# Antibody substitutions against a DUF4440 domain-containing protein

The target is a DUF4440 domain-containing protein from Gammaproteobacteria.

Target sequence: MHTSLKKKLVELELYLLKADVRVSVQDLDQLIHDDFLEFGGSGISFGKKEVLKQLPREKCPEFSATAFELRHLSCDVAQLVYRATMKKPGEFITRYSLRSSLWRKSQGRWQMIFHQGTPCEPF

Starting antibody Fv, numbered sequentially along each chain: VH: EVQLVQSGAEVKKPGESLKISCKGSGYTFINFWLGWVRQMPGKGLEWMGDILPYNSLTTYSEKFKVQVTISADKSISTAYLQWSSLKASDTAMYYCARYPGEGSPNPEDQTEYWGQGTLVTVSS VL: DIVMTQTPLSLSVTPGQPASISCRSSQSVVFNDGNTWLHWYLQKPGQSPQLLIYKVSNRASGVPDRFSGSGSGTDFTLKISRVEAEDVGVYYCSQDLLGKETFGQGTKVEIK

Backbone model:
């Protein structure tokens, strides 16, 4: 049985949440498209260069991600939407968000080209 | 054991080219951003730009992006700051600094390190 | 560019007394992760800068606990609870939100 595209992209999305991946400039470079754009929950917009600078310089938060849905947009573009929680190391506050990622297949591999998190009420 | 060793002081004339260096040791050079900071005589610190040697990705301050070139040679763990045509106003101390990898479990990776500085004097 | 404004620019302190330095950013320096990318450096006479405080309030390795940082939004403070002779030099605040760093003008701290 072949792994569905949803299962594959969910695994890649979850991989980007792992501490050892987030400190690896090589892993980040392979998973993030050069044209990457993120709209952060605080209203800040940034690209791949900023990801490669800032993720290795952060202690990894505790994440959970659930309720994934995949939307096929084209043969080489797919969107994941899901619910996430984030808790910074040493803090008690849990932040809740709705997430959307666009993934693009280029040269035989999938890379994230867009991410957006929208703060929301606890779920 | 992490060290950033910069090239020696330079005395130059306006219009000359210059390439100063910053050699990193005691860590995996390509895994960390390395930045350049200028300090003019009697003045404060100015960030000029940085480089990720893994893929030579660079960021420049708007003030410096047409005045200098930042590069790296990962085979010898060395970053460079380069002018094609020096001006008297380029007279300053230049520092390199390695950004910390705070997300790493290794304490030496979590520390910011600075080179000793390279004094560049440009006068007629 | 995010402008960092320090006050005062010069401070003369009696040994053993507290010192306080203010830093104001022209806009928020809070990143998407909720961290505030505001740092403090000390440059002792004749030396390279050294990191004292990162992300508002975290002391760098080897920095004595008489140094503390605080603040939020756009207003930040470095405090030295008891100034010692070895604390003389120029103190800089900086921000590097999104990886484009800017420094304040510096605050020269001297002993009376």
């Amino acid at each position: 049985m072949h792994t569905s595209l949803k299962k594959k992209l969910v695994e890649l999305e979850l991989y980007l949440l792992k501490a050892d991946v987030r400190v690896s400039v090589q892993d980040l470079d392979q998973l993030i498209h050069d044209d990457f754009l993120e709209f952060g929950g605080s209203g800040i917009s940034f690209g791949k260069k900023e990801v490669l600078k800032q993720l290795p310089r952060e202690k990894c938060p505790e994440f959970s991600a659930t309720a994934f849905e995949l939307r096929h947009l084209s043969c080489d573009v797919a969107q994941l939407v899901y619910r996430a929680t984030m808790k910074k190391p040493g803090e008690f506050i849990t932040r809740y968000s709705l997430r959307s990622s666009l993934w693009r297949k280029s040269q035989g591999r999938w890379q994230m080209i867009f991410h957006q998190g929208t703060p929301c009420e606890p779920f | 054991e992490v060290q950033l060793v910069q090239s020696g002081a330079e005395v130059k004339k306006p219009g000359e080219s210059l390439k100063i260096s910053c050699k990193g040791s005691g860590y995996t050079f390509i895994n960390f951003w390395l930045g350049w900071v200028r300090q003019m005589p009697g003045k404060g610190l100015e960030w000029m730009g940085d480089i990720l040697p893994y893929n030579s990705l660079t960021t420049y301050s708007e003030k410096f992006k047409v005045q200098v070139t930042i590069s790296a040679d990962k085979s010898i763990s060395t970053a460079y700051l380069q002018w094609s045509s020096l001006k008297a106003s380029d007279t300053a101390m230049y520092y390199c600094a390695r950004y910390p990898g705070e997300g790493s479990p290794n304490p030496e990776d979590q520390t910011e390190y600075w080179g000793q500085g390279t004094l560049v004097t440009v006068s007629s | 560019d995010i402008v960092m404004t320090q006050t005062p620019l010069s401070l003369s302190v009696t040994p053993g007394q507290p010192a306080s330095i203010s830093c104001r950013s022209s806009q928020s320096v809070v990143f998407n992760d909720g961290n505030t990318w505001l740092h403090w450096y000390l440059q002792k006479p004749g030396q390279s800068p050294q990191l004292l405080i990162y992300k508002v309030s975290n002391r760098a390795s080897g920095v004595p606990d008489r140094f503390s940082g605080s603040g939020s939004g756009t207003d930040f403070t470095l405090k030295i609870s008891r100034v010692e002779a070895e604390d003389v030099g120029v103190y800089y605040c900086s921000q590097d939100l999104l990886g484009k760093e800017t420094f304040g003008q510096g605050t020269k701290v001297e002993i009376k």

Every structure and every effect on binding below is a computed prediction, not a measurement.

## Trial 1

Heavy-chain D50G+Y99S is expected to enhance affinity over the starting design, our first reference. Glycine gives up the salt bridge to target K53, and serine only grazes target R57, where tyrosine packed. Heavy-chain W33 shifts its packing from target L52 to K49, and light-chain N32 reaches target F46, but these contacts do not clearly explain the gain. The pair is kept, making this the reference.

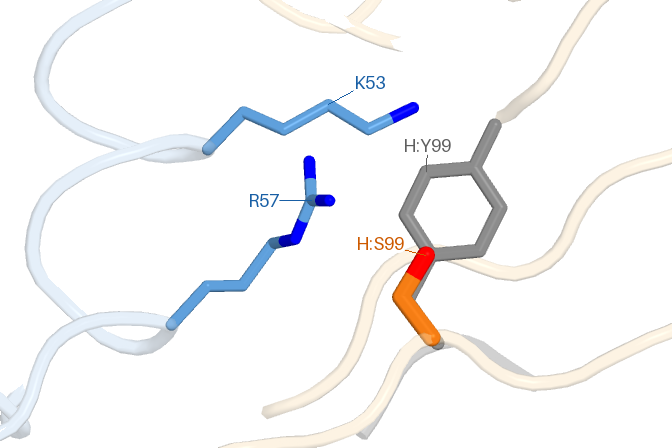
Heavy-chain Y99S beside target K53 and R57, with the old side chain gray, the new one orange and target residues blue. These views use one predicted model apiece and draw its polar contacts as dashes; some don't hold up in repeat predictions, and the text doesn't count them.

## Trial 2

Heavy-chain L52F+Y54R with light-chain N35R is far inferior by the score and is dropped. In the reference, heavy-chain L52 and Y54 share target V25, and light-chain N35 hydrogen-bonds to target K88. The variant cannot be placed reliably on the target. A bulkier ring might crowd the V25 patch, and arginine might repel the lysine.

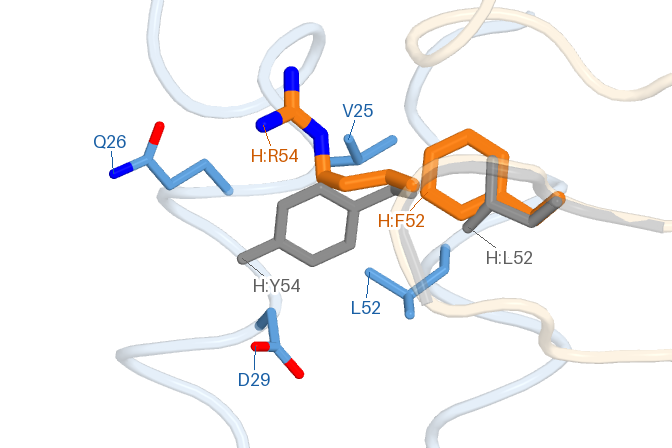
Heavy-chain L52F+Y54R overlaid on the reference pose, near target V25, Q26, D29 and L52.

## Trial 3

Heavy-chain Y54F with light-chain N35D+W37K is predicted to be harmful, so the reference stands. Phenylalanine still lies against target V25, Q26 and D29 but lacks the hydroxyl that bonded to D29. Light-chain D35 pairs with target K88 while sitting near the like-charged E58. Light-chain K37 hydrogen-bonds to target Q54, perhaps a poor exchange for tryptophan's broad cover of Q54, R57 and E58.

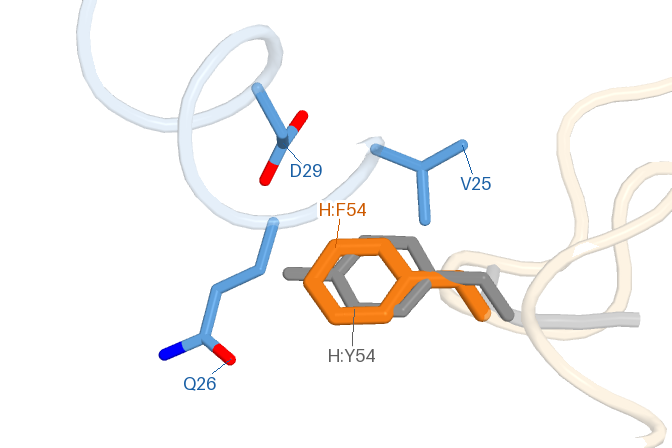
Heavy-chain Y54F with target V25, Q26 and D29.

## Trial 4

Heavy-chain W33Y with light-chain K55G is expected to reduce affinity sharply and is not kept. Heavy-chain W33 normally rests on target K49 and K53 and hydrogen-bonds to the backbone of target L52, while light-chain K55 bonds to the backbone of target R57. Tyrosine puts its hydrogen-bond donor elsewhere, and glycine has no side chain. Either could matter, but no dependable complex emerges to inspect.

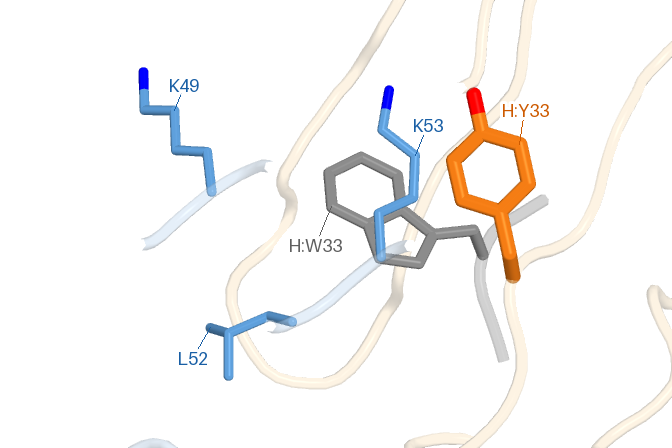
Heavy-chain W33Y with target K49, L52 and K53.

## Trial 5

The score puts heavy-chain W33V+Y54K+N55W far below the reference, which stays. Aromatic rings disappear from the target's K49–K53 and V25–D29 stretches, and a large one replaces an asparagine that only skims target D29 and L52. Lost packing and added crowding are both plausible causes, though the variant's position is too uncertain to tell.

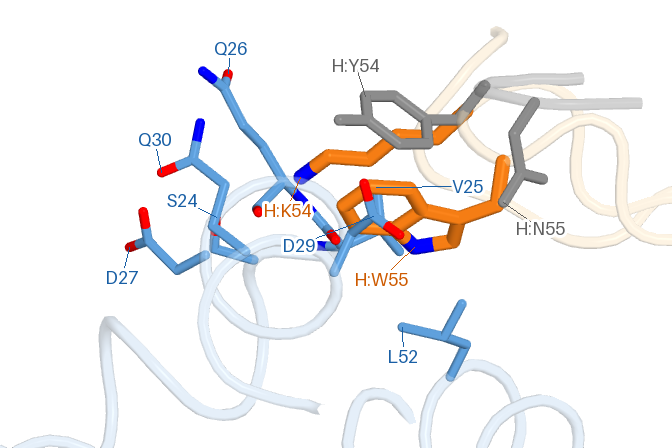
Heavy-chain Y54K+N55W overlaid on the reference pose, near target V25, Q26, D29 and L52.

## Trial 6

Heavy-chain Y54D+N55W is predicted to be very harmful and is discarded. The model again finds no convincing arrangement, this time with heavy-chain W33 intact. Aspartate would put a negative charge near target D29 where tyrosine offered packing and a hydrogen bond. That looks unfavorable, but N55W, shared with the previous trial, could also be responsible.

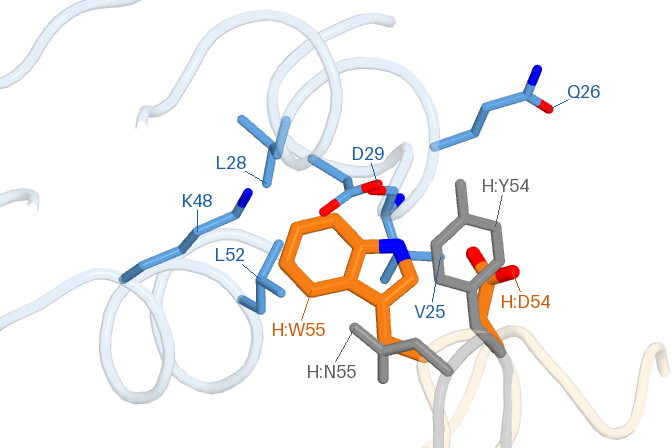
Heavy-chain Y54D+N55W overlaid on the reference pose, near target V25, D29, K48 and L52.

## Trial 7

Heavy-chain L52I+E102R with light-chain F31E is inferior by the score, leaving the reference unchanged. Isoleucine keeps target V25 but loses target L52. Arginine preserves the backbone bond to target P56 but stops packing against R57, now a like charge. Light-chain F31 covered target I44, F46, Q54 and E58, whereas glutamate hardly reaches the surface and probably suits this partly hydrophobic patch poorly.

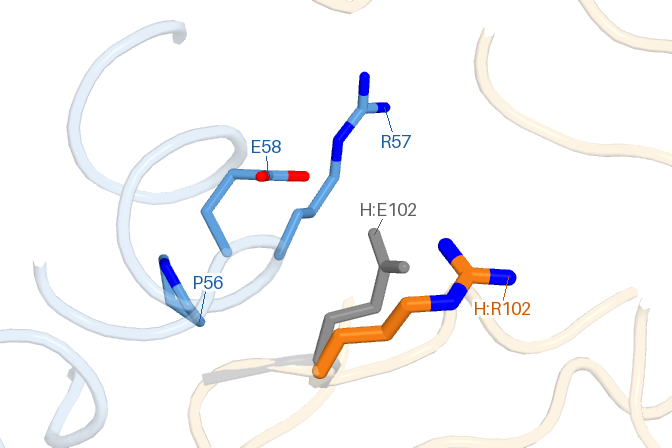
Heavy-chain E102R with target P56, R57 and E58.

## Trial 8

Heavy-chain E102N with light-chain D33E+L98G is expected to reduce affinity and is set aside. Asparagine adds a hydrogen bond to the backbone of target R57, and light-chain E33 reaches target M86 and K88. Glycine, however, removes leucine's packing against target I44, F46 and E50, and the backbone bond to Q54 goes too. Those losses may outweigh the additions.

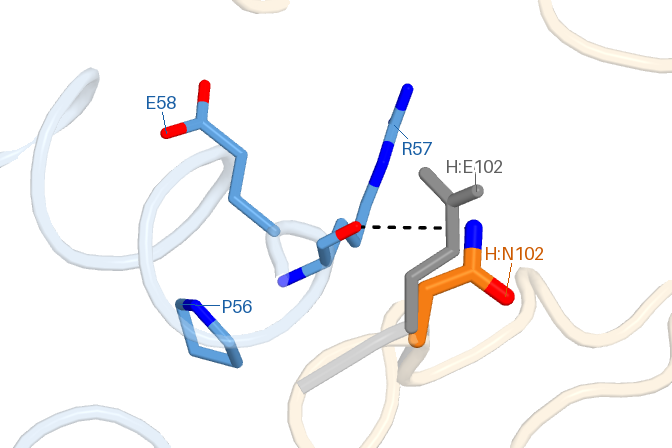
Heavy-chain E102N with target P56, R57 and E58.

## Trial 9

Heavy-chain S99W with light-chain L98T is predicted to be strongly harmful, and neither is kept. With no trustworthy complex, explanations are tentative. Tryptophan may be too large for the space near target K53 and R57, although tyrosine fits there in the starting design. Threonine is shorter and more polar than leucine and may cover target I44 and F46 less well.

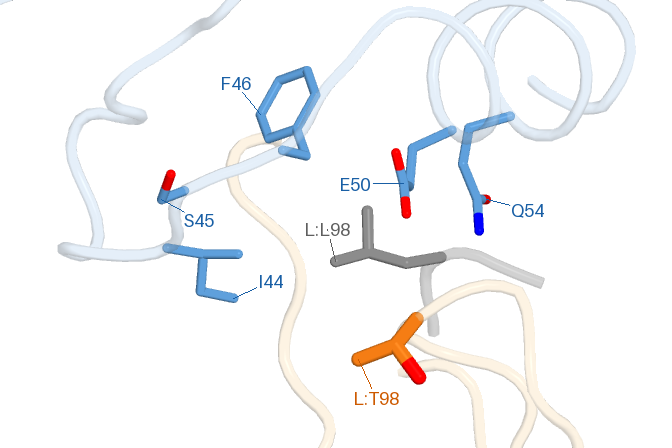
Light-chain L98T with target I44, F46, E50 and Q54.

## Trial 10

Light-chain N35D alone is predicted to be harmless but no help, so the reference stays. Its hydrogen bond to target K88 becomes a salt bridge, whose benefit may be offset by the cost of taking a charge out of water. This suggests that the loss in trial 3 involved heavy-chain Y54F, light-chain W37K or both.

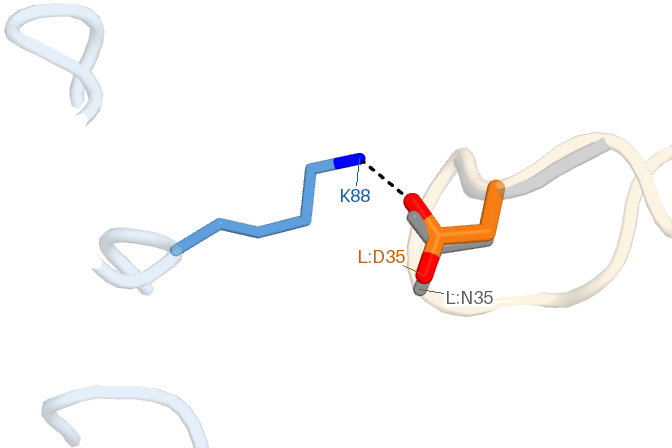
Light-chain N35D with target K88.

## Trial 11

Heavy-chain L57M+P100E with light-chain F31I is far inferior by the score and is dropped. In the reference, heavy-chain L57 leans on target K49, and heavy-chain P100 only brushes target R57. Replacing proline might loosen its loop, while isoleucine cannot reproduce the flat ring over target I44 and F46. The modelled placement is too unsure to support either idea.

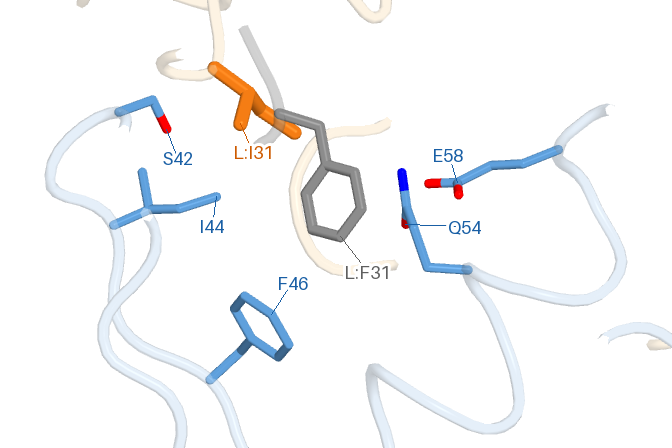
Light-chain F31I overlaid on the reference pose, near target I44, F46, Q54 and E58.

## Trial 12

Light-chain L97R is superior by the score and becomes the reference. Leucine made only glancing contact with target I44 and Q54. Now the backbones of light-chain R97 and D96 both hydrogen-bond to target Q54, and light-chain N32 packs against target I44, although heavy-chain G103 loses its bond to target E58 and light-chain L98 leaves target F46. The substitution earns the credit alone, perhaps by settling the loop, since the arginine side chain has no steady target partner.

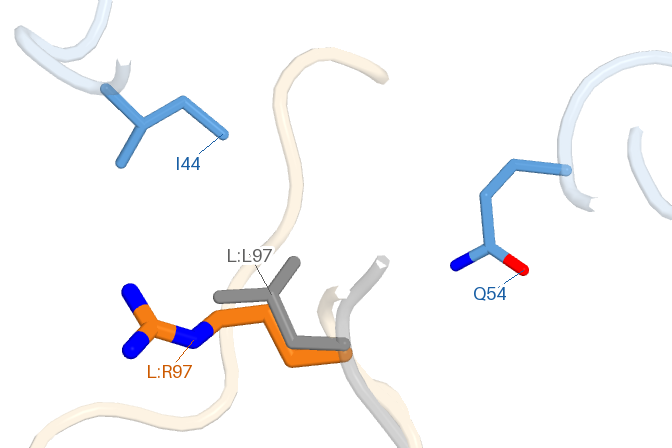
Light-chain L97R with target I44 and Q54.

## Trial 13

Heavy-chain S99G with light-chain N35W+D96S is expected to reduce affinity and is not adopted. The heavy-chain position has little contact either way, and tryptophan trades a hydrogen bond to target K88 for packing on K88 and P89. Light-chain S96 cannot keep the salt bridge to target R57, and the newly gained backbone bonds to target Q54 vanish. Losing this polar network is a plausible cause.

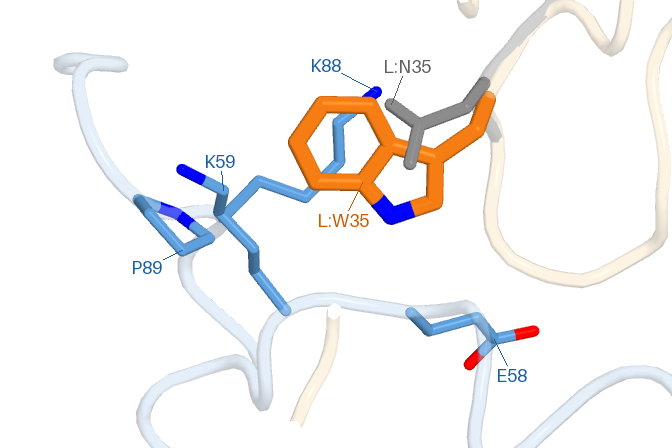
Light-chain N35W with target E58, K59, K88 and P89.

## Trial 14

Heavy-chain Y54L+E102V with light-chain W37Y is predicted to be harmful, and the reference holds. Leucine still touches target V25, Q26 and D29, and the new tyrosine still meets target Q54 and R57, though each offers less surface. Valine keeps the backbone bond to target P56 but loses the salt bridge to R57 and a backbone bond to K59. New contacts from heavy-chain N31 and N55 apparently do not compensate.

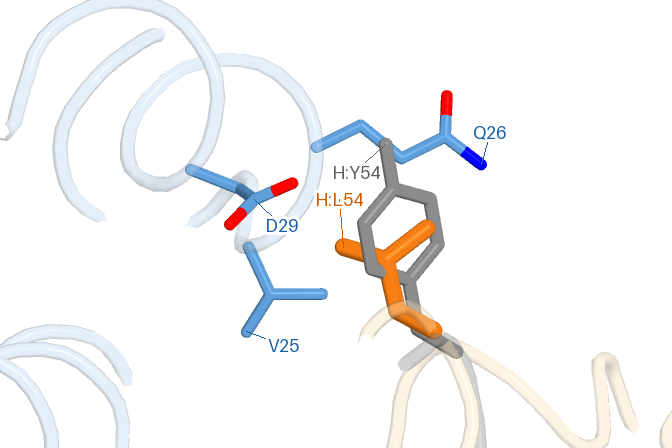
Heavy-chain Y54L with target V25, Q26 and D29.

## Trial 15

Heavy-chain G50D+S99Y with light-chain D33Y is expected to enhance affinity, giving a new reference. The heavy-chain pair reverses trial 1, restoring the salt bridge to target K53 and laying a ring against K53 and R57. Light-chain Y33 removes a negative charge beside target E58, packs against target M86 and R99, and hydrogen-bonds to R99 and, through its backbone, K88. Because removing the heavy-chain pair was favorable earlier, D33Y is a tempting explanation, but it is never tested alone.

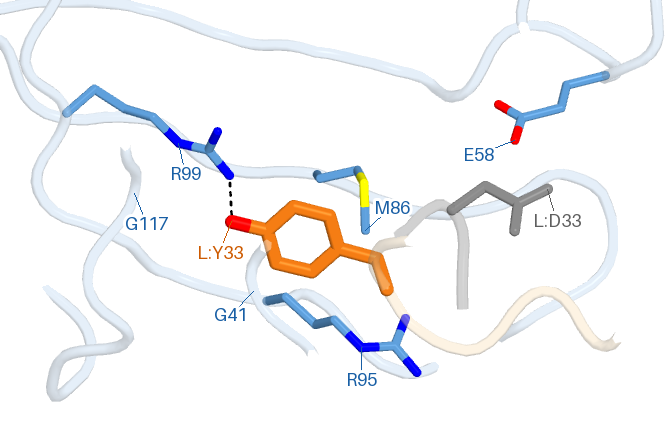
Light-chain D33Y with target E58, M86, R95 and R99.

## Trial 16

Heavy-chain G103S is inferior by the score, so glycine stays. Serine touches target V23 and hydrogen-bonds to the backbones of E58 and C60, but glycine's backbone bond to target P56 is lost, as is the bond from heavy-chain Y54 to target D29. Glycine may permit a loop shape that is worth more than the added contacts.

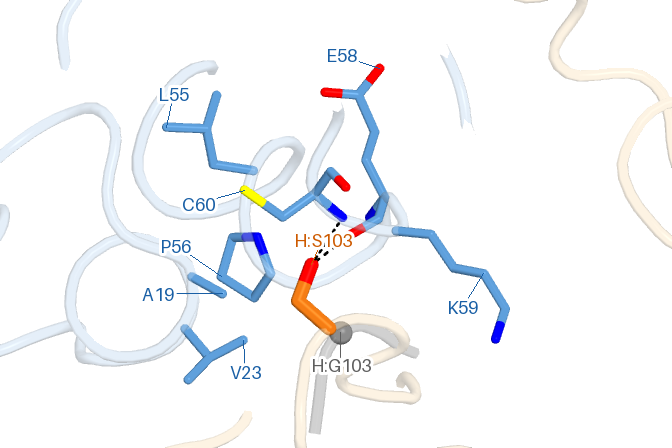
Heavy-chain G103S with target V23, P56, E58 and C60.

## Trial 17

Heavy-chain T58Q is predicted to leave affinity about the same and is not carried forward. Both residues hydrogen-bond to target K49 through their backbone, which probably explains why this exchange of side chains matters so little.

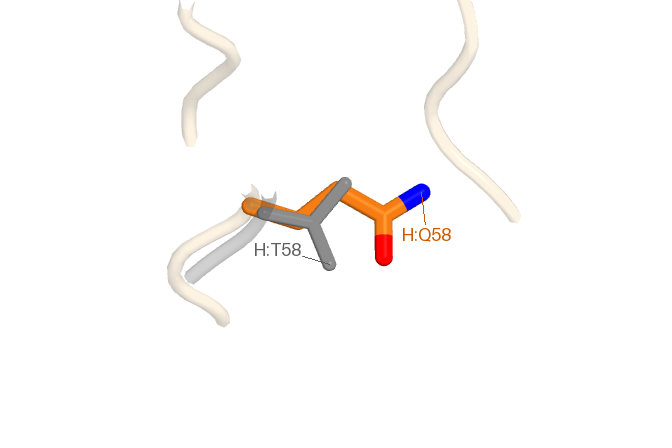
Heavy-chain T58Q, with no target residue near enough to be drawn.

## What this target wants

The best design comes from trial 15 and is far superior to the start by the score, with a confidently predicted interface. Since the heavy-chain substitutions cancel out, it differs from the start only by light-chain D33Y+L97R.

Final sequence: VH: EVQLVQSGAEVKKPGESLKISCKGSGYTFINFWLGWVRQMPGKGLEWMGDILPYNSLTTYSEKFKVQVTISADKSISTAYLQWSSLKASDTAMYYCARYPGEGSPNPEDQTEYWGQGTLVTVSS VL: DIVMTQTPLSLSVTPGQPASISCRSSQSVVFNYGNTWLHWYLQKPGQSPQLLIYKVSNRASGVPDRFSGSGSGTDFTLKISRVEAEDVGVYYCSQDRLGKETFGQGTKVEIK

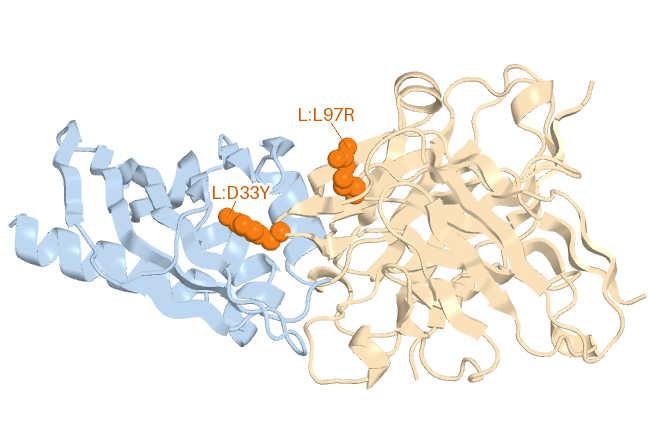
The final complex, with the target pale blue, the binder pale orange and side chains that differ from the start as orange spheres.

On the light chain, the predictions favor tyrosine at 33 against target M86 and R99, and arginine at 97, where the loop backbone meets target Q54. They also favor keeping light-chain F31 over the hydrophobic target I44 and F46, and surrounding target R57 with the acidic light-chain D96, the broad ring of W37 and the hydrogen-bond donor K55.

On the heavy chain, they favor aromatic W33 against target K49 to K53, aromatic Y54 against target V25 to D29, and glycine at 103 for backbone pairing with target P56. Heavy-chain D50 and Y99 engage target K53 in the best design, though trial 1 suggests they are dispensable as a pair.

The predictions discourage shrinking or charging the contacting aromatics, shortening light-chain L98 and putting tryptophan at heavy-chain 55 or 99, although these warnings rest on combined substitutions. The single substitutions add a further caution: a new salt bridge to target K88 brings no predicted gain, and extra contacts at heavy-chain 103 come with a predicted loss.